# A nanobody against UPF0102 protein C8D92_10115

The target is UPF0102 protein C8D92_10115, from Gammaproteobacteria.

Target sequence: MTQQPREGRRQTGQAAEEAAERYLRRRGLRIVSRNFHCRGGEVDIIGYDEKQLVFVEVRYRGQGSLEGALESVTVRKQQRLIRAASWFLQRHRLWDTPCRFDVLAMTPGRIRRYRAQWIQNAFQVTD

Starting nanobody, numbered sequentially: QVQLQESGGGLVQAGGSLRLSCAASERLSSIFAMGWFRQGPGKEREFAAAIILRVDFTYYADSVKGRFTISRDNDKNTVYLQMNSLKPDDTAVYYCAASKKFIIAGVPRESNYKYWGQGTQVTVSS

Backbone model:
């Protein structure tokens, strides 16, 4: 559990967000939106992987919590992601664009770096 | 194998209202999206309205936005299409469709829906 002064938390959050964006960009994601909010929904990063629109939930955990970050995408969080994606697609008239939901798990690494794991298609319902 | 049964079609004067029902053979919680498509005389089938059941997010074709409302009743495994301010151009066979597939981006695309009802005729007279 983190104990943070207001300043420390804000600084850590910015660095973590920047690290998440760099990681995804280096792996080919063309980021088009950050911190998208709508009523009842939010998405941390939105971008294109080639022609596929990707909605990324970034999870930040303390050391040694990568597996916890993967398991912590709750039903409520999934619903918020679905709402935000639906709103984004409708607002931009992208309803013919293939899309998916990913999770990017970020944990502190050594030497002021983050260890990242990009889980593509982190949740879906199939026929 | 989702089976869908439409009802509520009929003849109505322009300006009037109708409510279509689509009963599913499964609980709505096992279905990702349900929607309504329509085919008017001499026209191709087109998207009218849909709902992502998991989050109650609704989509409407521009031609029906503001006049049609899609809703659901989980206890009856039924989705409704309330059609107000009907116009002769709304005359069509209305089909209920369902997908268990995660299709957020393709909700208005009929090829993403595996399960279809038989259709119900709506006729709007002048």
């Amino acid at each position: 559990m983190t104990q943070q002064p207001r300043e420390g938390r804000r600084q850590t959050g910015q660095a973590a967000e920047e690290a998440a964006e760099r990681y995804l960009r280096r792996r080919g994601l063309r980021i088009v939106s950050r911190n998208f909010h709508c009523r009842g929904g939010e998405v941390d990063i939105i971008g294109y992987d080639e022609k596929q629109l990707v909605f990324v939930e970034v999870r930040y955990r303390g050391q040694g919590s990568l597996e916890g970050a993967l398991e912590s995408v709750t039903v409520r969080k999934q619903q918020r992601l679905i709402r935000a994606a639906s709103w984004f697609l409708q607002r931009h008239r992208l309803w013919d664009t293939p899309c998916r939901f990913d999770v990017l798990a970020m944990t502190p690494g050594r030497i002021r770096r983050y260890r990242a794991q990009w889980i593509q298609n982190a949740f879906q319902v199939t026929d | 194998q989702v089976q869908l049964q439409e009802s509520g079609g009929g003849l109505v004067q322009a300006g009037g209202s109708l409510r279509l029902s689509c009963a599913a053979s499964e609980r709505l919680s096992s279905i990702f999206a349900m929607g309504w498509f329509r085919q008017g005389p001499g026209k191709e089938r087109e998207f009218a309205a849909a709902i992502i059941l998991r989050v109650d997010f609704t989509y409407y074709a521009d031609s029906v936005k503001g006049r049609f409302t899609i809703s659901r009743d989980n206890d009856k495994n039924t989705v409704y299409l309330q059609m107000n301010s009907l116009k002769p151009d709304d005359t069509a066979v209305y089909y209920c469709a369902a997908s268990k597939k995660f299709i957020i981006a393709g909700v208005p695309r009929e090829s993403n829906y595996k399960y279809w009802g038989q259709g119900t005729q709506v006729t709007v007279s002048s």

All structures and binding outcomes here are computed predictions, not laboratory measurements.

## The CDR2 and CDR3 contacts

Q: Is binding worse or better with F to L at position 57 of the binder?

A: Much worse, by prediction. In CDR2, F57 rests against S86, W87 and Q90 on a target helix. With leucine, no reliable binding pose emerges. Its branched side chain may be a poor substitute for the flat ring, and the starting design remains the parent sequence.

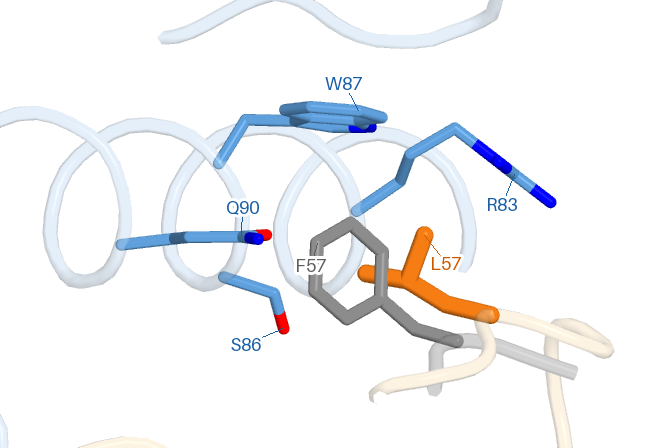
F to L at position 57, with the old side chain gray, the new one orange and target R83, S86, W87 and Q90 blue. Throughout, dashed lines are the polar contacts of just the one model drawn; a bond that most other predictions lack is treated as absent in the text.

Q: Does V to M at position 55 make a stronger or weaker binder than the parent sequence?

A: A far weaker one is predicted. V55, also in CDR2, touches target Q79 and I82 while its backbone hydrogen-bonds to R83. The methionine variant cannot be placed with confidence, suggesting that a long side chain fits badly so close to the helix.

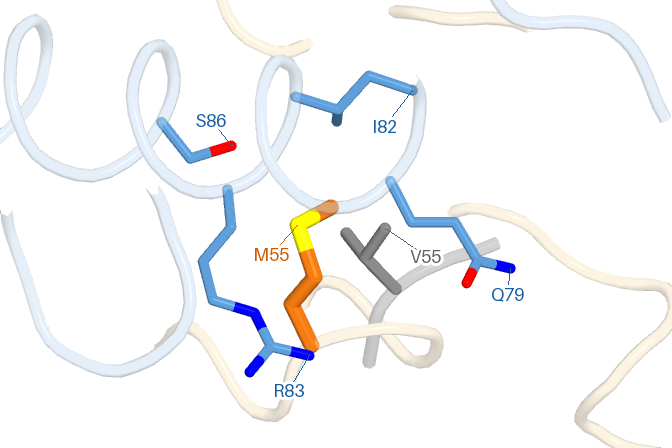
V to M at position 55, beside target Q79, I82, R83 and S86.

Q: What is the expected effect of F to N at position 102?

A: It is expected to diminish binding. The binder's F102, in CDR3, lies against target F101, F123, Q124 and V125. Asparagine leaves the pose uncertain, probably because a small polar amide cannot cover this largely hydrophobic patch.

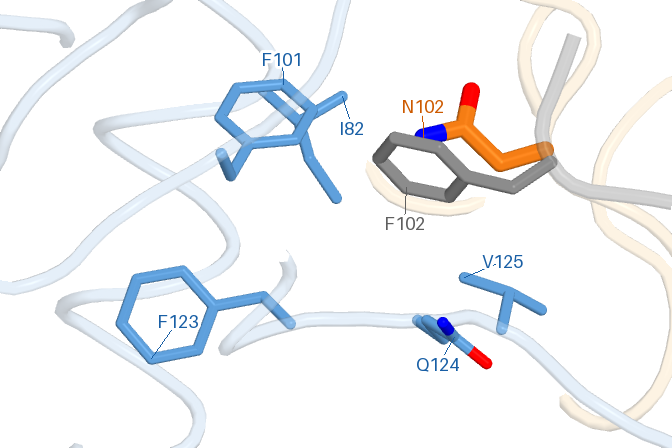
F to N at position 102, near target F101, F123, Q124 and V125.

Q: Any binding penalty from F to S at position 57?

A: None is predicted, and no bonus either. Serine gives up the ring's packing and only grazes target R83 and S86, but the binder's Y59 gains a hydrogen bond to target S86 and contact with Q90. That may compensate, though the contacts do not explain why leucine gets no such rescue. The parent sequence keeps F57.

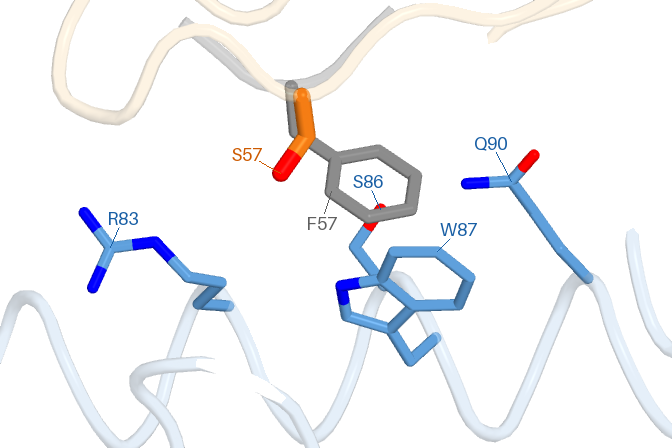
F to S at position 57, beside target R83, S86, W87 and Q90.

Q: How do F to H at position 57 and K to L at position 100 affect recognition of the target?

A: Predicted recognition suffers. In the parent sequence, F57 sits on the helix and K100, in CDR3, skims target V125, T126 and D127. The variant has no dependable pose, and this round cannot separate the more polar ring from the lost charge.

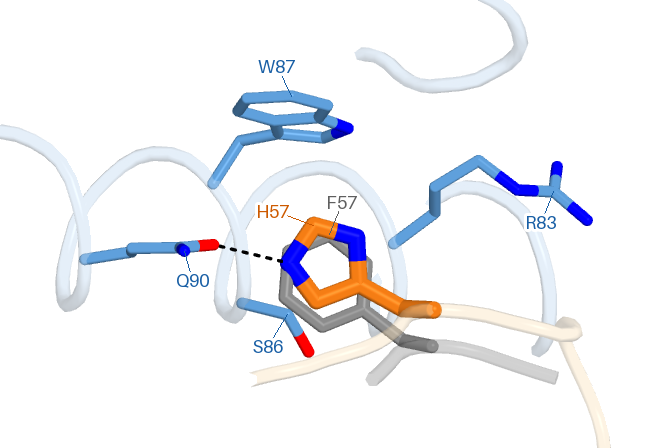
F to H at position 57, with target R83, S86, W87 and Q90.

Q: Suppose we introduce R to K at position 54 and I to F at position 104. What happens to binding?

A: Modelled binding decreases. R54 in CDR2 only brushes target Q79, I82 and V125, whereas I104 in CDR3 nestles among target I82, S86, L89 and F101. No clear pose survives the pair. A ring may crowd the space around position 104, but either replacement could be responsible.

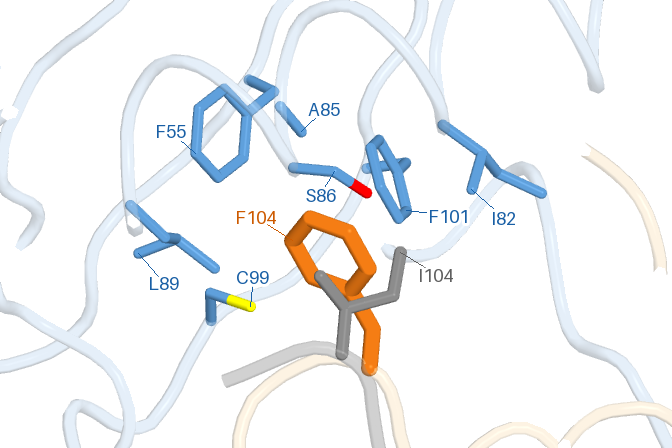
I to F at position 104, among target I82, A85, S86, L89 and F101.

## The target loop around W95

Q: Is binding worse or better with A to S at position 105?

A: Better, the prediction says. A105 in CDR3 touches target W95 and T97 and shares a backbone hydrogen bond with D96. Serine instead hydrogen-bonds to the backbone of target T97. Its hydroxyl plausibly gives the loop a polar partner with little added bulk. S105 enters the parent sequence.

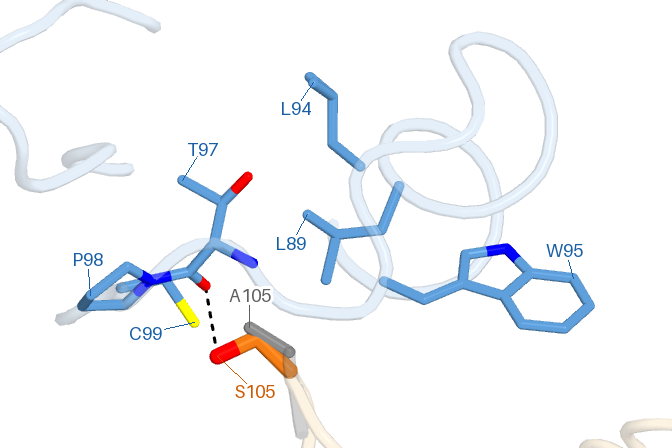
A to S at position 105, near target W95, T97, P98 and C99.

Q: With Y to V at position 59, is the binder stronger or weaker than the parent sequence?

A: Much stronger, as modelled. Y59 in CDR2 hardly reaches target S86, whereas valine settles against target W95. The binder's F57 also gains contact with W95, although G106 loses its backbone hydrogen bond to it. Removing the bulky tyrosine seems to let nonpolar side chains gather around the tryptophan. V59 is carried forward.

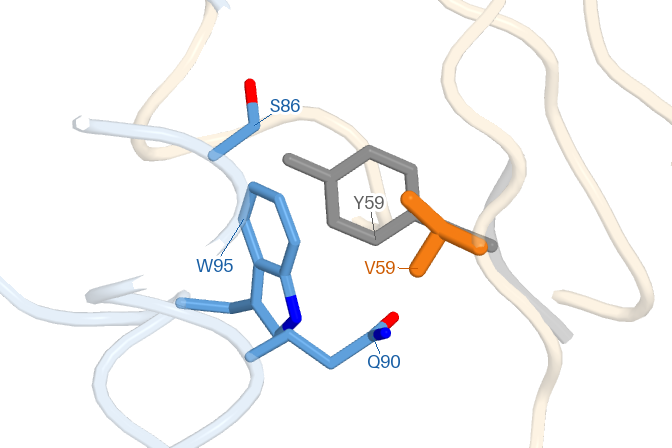
Y to V at position 59, with target S86, Q90 and W95.

## The target helix and the interface rim

Q: What should we expect from R to Y at position 54 together with I to G at position 103?

A: The pair is expected to enhance binding. R54 makes only glancing contact with target Q79 and V125. Tyrosine lies along target Q78, Q79 and I82, hydrogen-bonding to Q78 and, through its backbone, to Q79. A ring with a hydroxyl suits such a partly polar surface. Position 103 in CDR3 has no lasting contact before or after, though glycine could alter the loop's shape.

Elsewhere, the binder's I52, F102 and I104 gain packing on target W95, F123 and L89, respectively, while its F102, I104 and S105 lose packing on target F101, I82 and C99. Neither replacement can take sole credit, and both join the parent sequence.

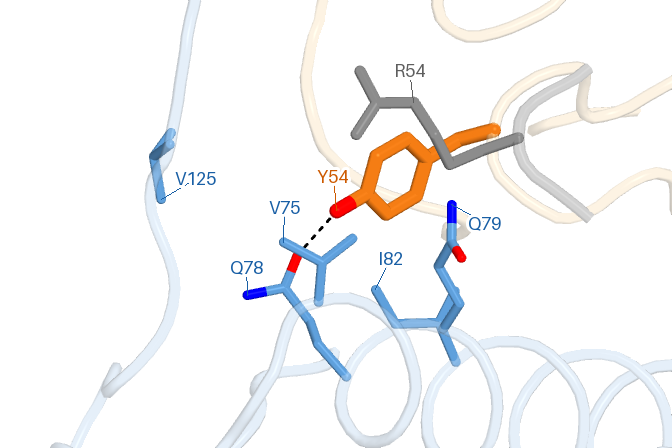
R to Y at position 54, beside target Q78, Q79, I82 and V125.

Q: Does I to L at position 104 carry a binding penalty?

A: No predicted penalty, and no bonus. Leucine keeps the contacts with target A85, S86, L89 and F101 and adds I82, while the binder's R109 stops packing against target D96. The site apparently accepts either aliphatic shape. The parent sequence retains I104.

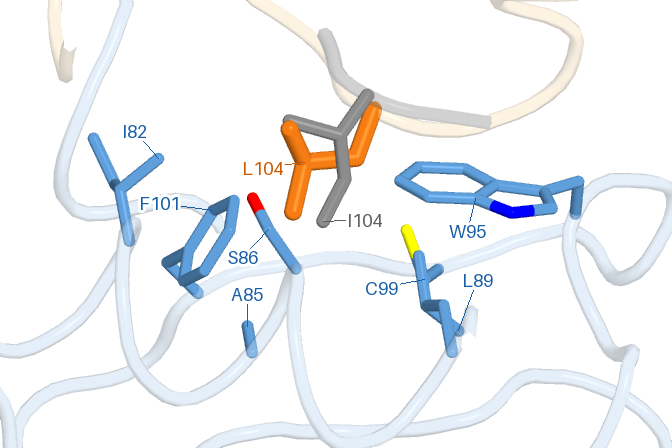
I to L at position 104, among target I82, A85, S86, L89 and F101.

Q: How does recognition respond to V to Q at position 55 and F to Y at position 57?

A: It suffers greatly in the prediction. V55 fits against target Q79, I82 and R83, and F57 now spans target S86, W87, Q90 and W95. The variant finds no convincing pose. Both replacements add size and polarity where the fit may be tight, but their shares are unknown.

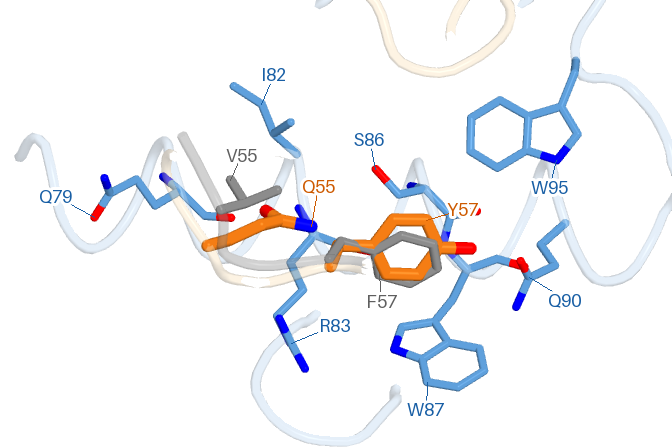
V to Q at position 55 and F to Y at position 57, laid onto the earlier design's pose beside target Q79, I82, R83, W87 and W95.

Q: What happens to binding if we make F to L at position 57 and Y to N at position 115?

A: Computed binding decreases sharply. Leucine still meets target S86 and W87 but no longer reaches Q90 or W95. Position 115 in CDR3 has no stable target contact with either residue, so the lost ring is the likelier cause, although this round does not isolate it.

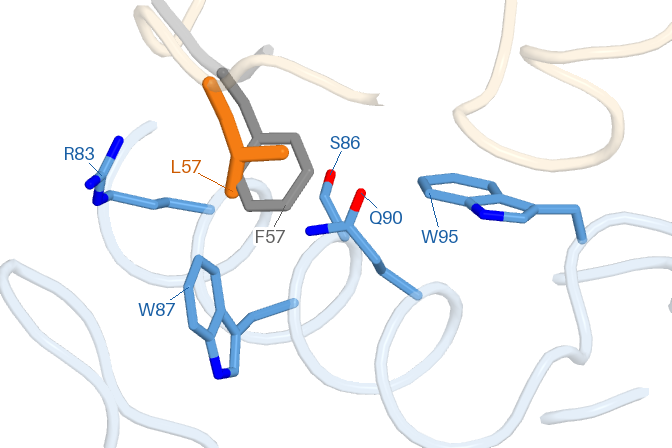
F to L at position 57, with target S86, W87, Q90 and W95.

Q: In the present parent sequence, is binding worse or better with F to S at position 57?

A: Far worse, by prediction. Without the ring that links the target helix to W95, no trustworthy pose is found. The same replacement is neutral in the starting design, where F57 does not pack against W95 and Y59 can perhaps step in. Tolerance at one position can depend on the residues around it.

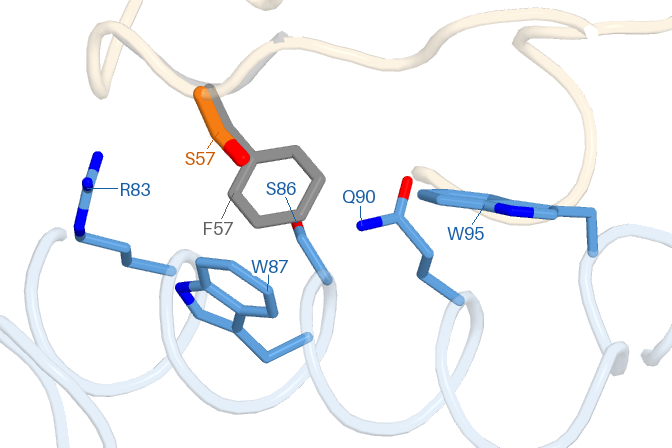
F to S at position 57, laid onto the earlier design's pose near target S86, W87, Q90 and W95.

Q: Does Y to R at position 115 give a stronger or weaker binder?

A: Neither; it is predicted to be about on par with the parent sequence. Neither side chain holds a contact with the target, which probably explains the indifference. Y115 stays.

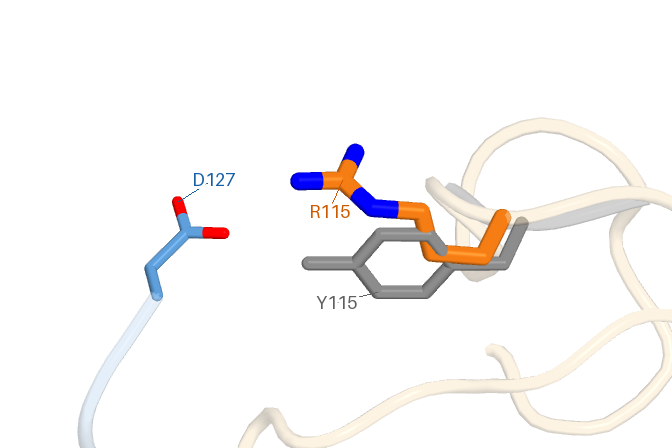
Y to R at position 115, with target D127.

Q: What effect is expected from V to F at position 55?

A: It is expected to diminish binding greatly. Phenylalanine touches target I82, R83 and S86, but valine's contact with Q79 and backbone hydrogen bond to R83 are gone. The binder's I52 also leaves target W95. As with methionine, extra bulk may push CDR2 out of place.

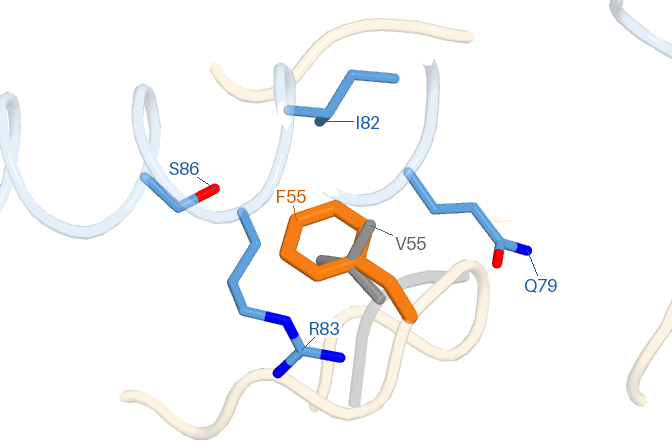
V to F at position 55, beside target Q79, I82, R83 and S86.

## CDR3 and the target's loops

Q: Any penalty from S to N at position 105 combined with Y to R at position 115?

A: Yes, a predicted penalty. S105 by now hydrogen-bonds to the backbones of target W95 and T97, and asparagine trades those bonds for contact with C99. The binder's K65 also comes near the like-charged target R93. Since the replacement at 115 is neutral alone, asparagine is the probable cause, perhaps being too long to make serine's bonds.

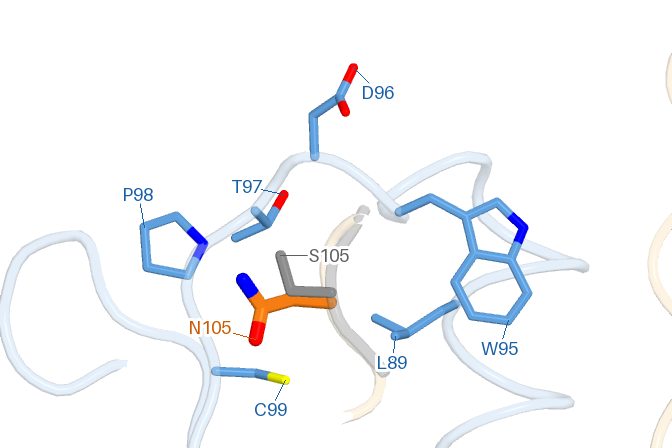
S to N at position 105, near target W95, D96, T97 and C99.

Q: What do F to E at position 57 and F to Y at position 102 do to recognition?

A: Modelled recognition suffers badly. Glutamate forms a salt bridge with target R83 and a hydrogen bond to W87, but loses the ring's contacts with S86, Q90 and W95. F102 lies against target I82, F123, Q124 and V125 with a backbone hydrogen bond to T126, whereas tyrosine merely skims V125 and T126. The binder's I52 loses target W95 too. The new polar bonds apparently cannot repay the lost packing, though neither replacement is tested alone.

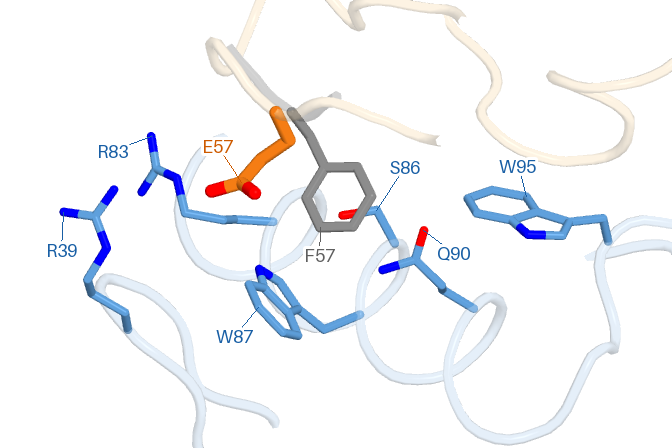
F to E at position 57, with target R83, S86, W87, Q90 and W95.

Q: Suppose we introduce K to R at position 100 and G to S at position 106. Where does binding go?

A: Predicted binding decreases. Either residue at 100 only brushes the target's tail near D127. In this parent sequence, G106 in CDR3 again shares a backbone hydrogen bond with target W95, which serine scarcely touches. The binder's F102 exchanges target F123 for F101, while I52 and I104 lose target W95 and S86, respectively. Glycine's flexibility may matter, but the paired replacements leave that open.

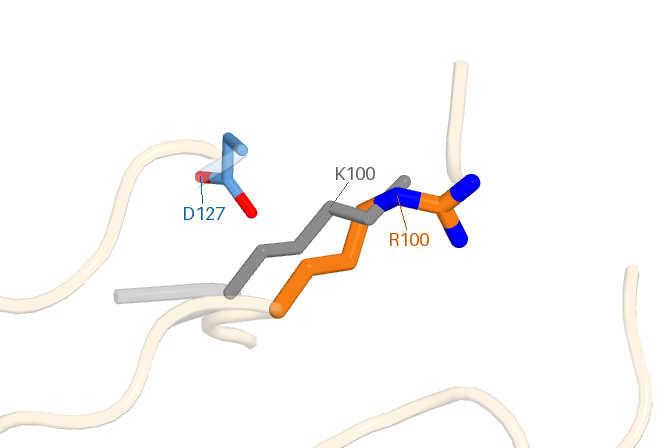
K to R at position 100, with target D127.

## The whole interface

The best design carries A to S at position 105, Y to V at position 59, R to Y at position 54 and I to G at position 103. It is predicted to bind far better than the starting nanobody, with a confidently modelled interface.

Final sequence: QVQLQESGGGLVQAGGSLRLSCAASERLSSIFAMGWFRQGPGKEREFAAAIILYVDFTVYADSVKGRFTISRDNDKNTVYLQMNSLKPDDTAVYYCAASKKFGISGVPRESNYKYWGQGTQVTVSS

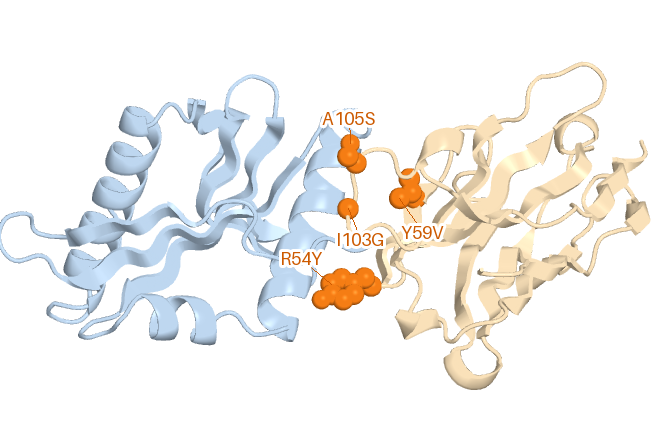
The final complex, with the target pale blue, the binder pale orange and side chains that differ from the start as orange spheres.

Along the target helix, the predictions favor a compact valine at binder position 55 and phenylalanine at 57. They also favor tyrosine at 54, facing target Q78 and Q79, though it is tested only alongside glycine at 103. The neighbouring hydrophobic surface suits phenylalanine at binder position 102 and isoleucine or leucine at 104.

Target W95 is a hub, surrounded by the binder's I52, F57, V59, V107 and P108, with valine much preferred to tyrosine at 59. The backbone of that target loop takes hydrogen bonds from the binder's small S105 and G106. Salt bridges join binder D62 to target R93 and binder R109 to target D96, though neither is tested by replacement.

The predictions argue against enlarging binder position 55, giving up F57 once it reaches target W95, making position 102 polar or lengthening S105 to asparagine. Overall, they favor closely fitted nonpolar side chains on the helix and tryptophan, with small residues where the two backbones meet.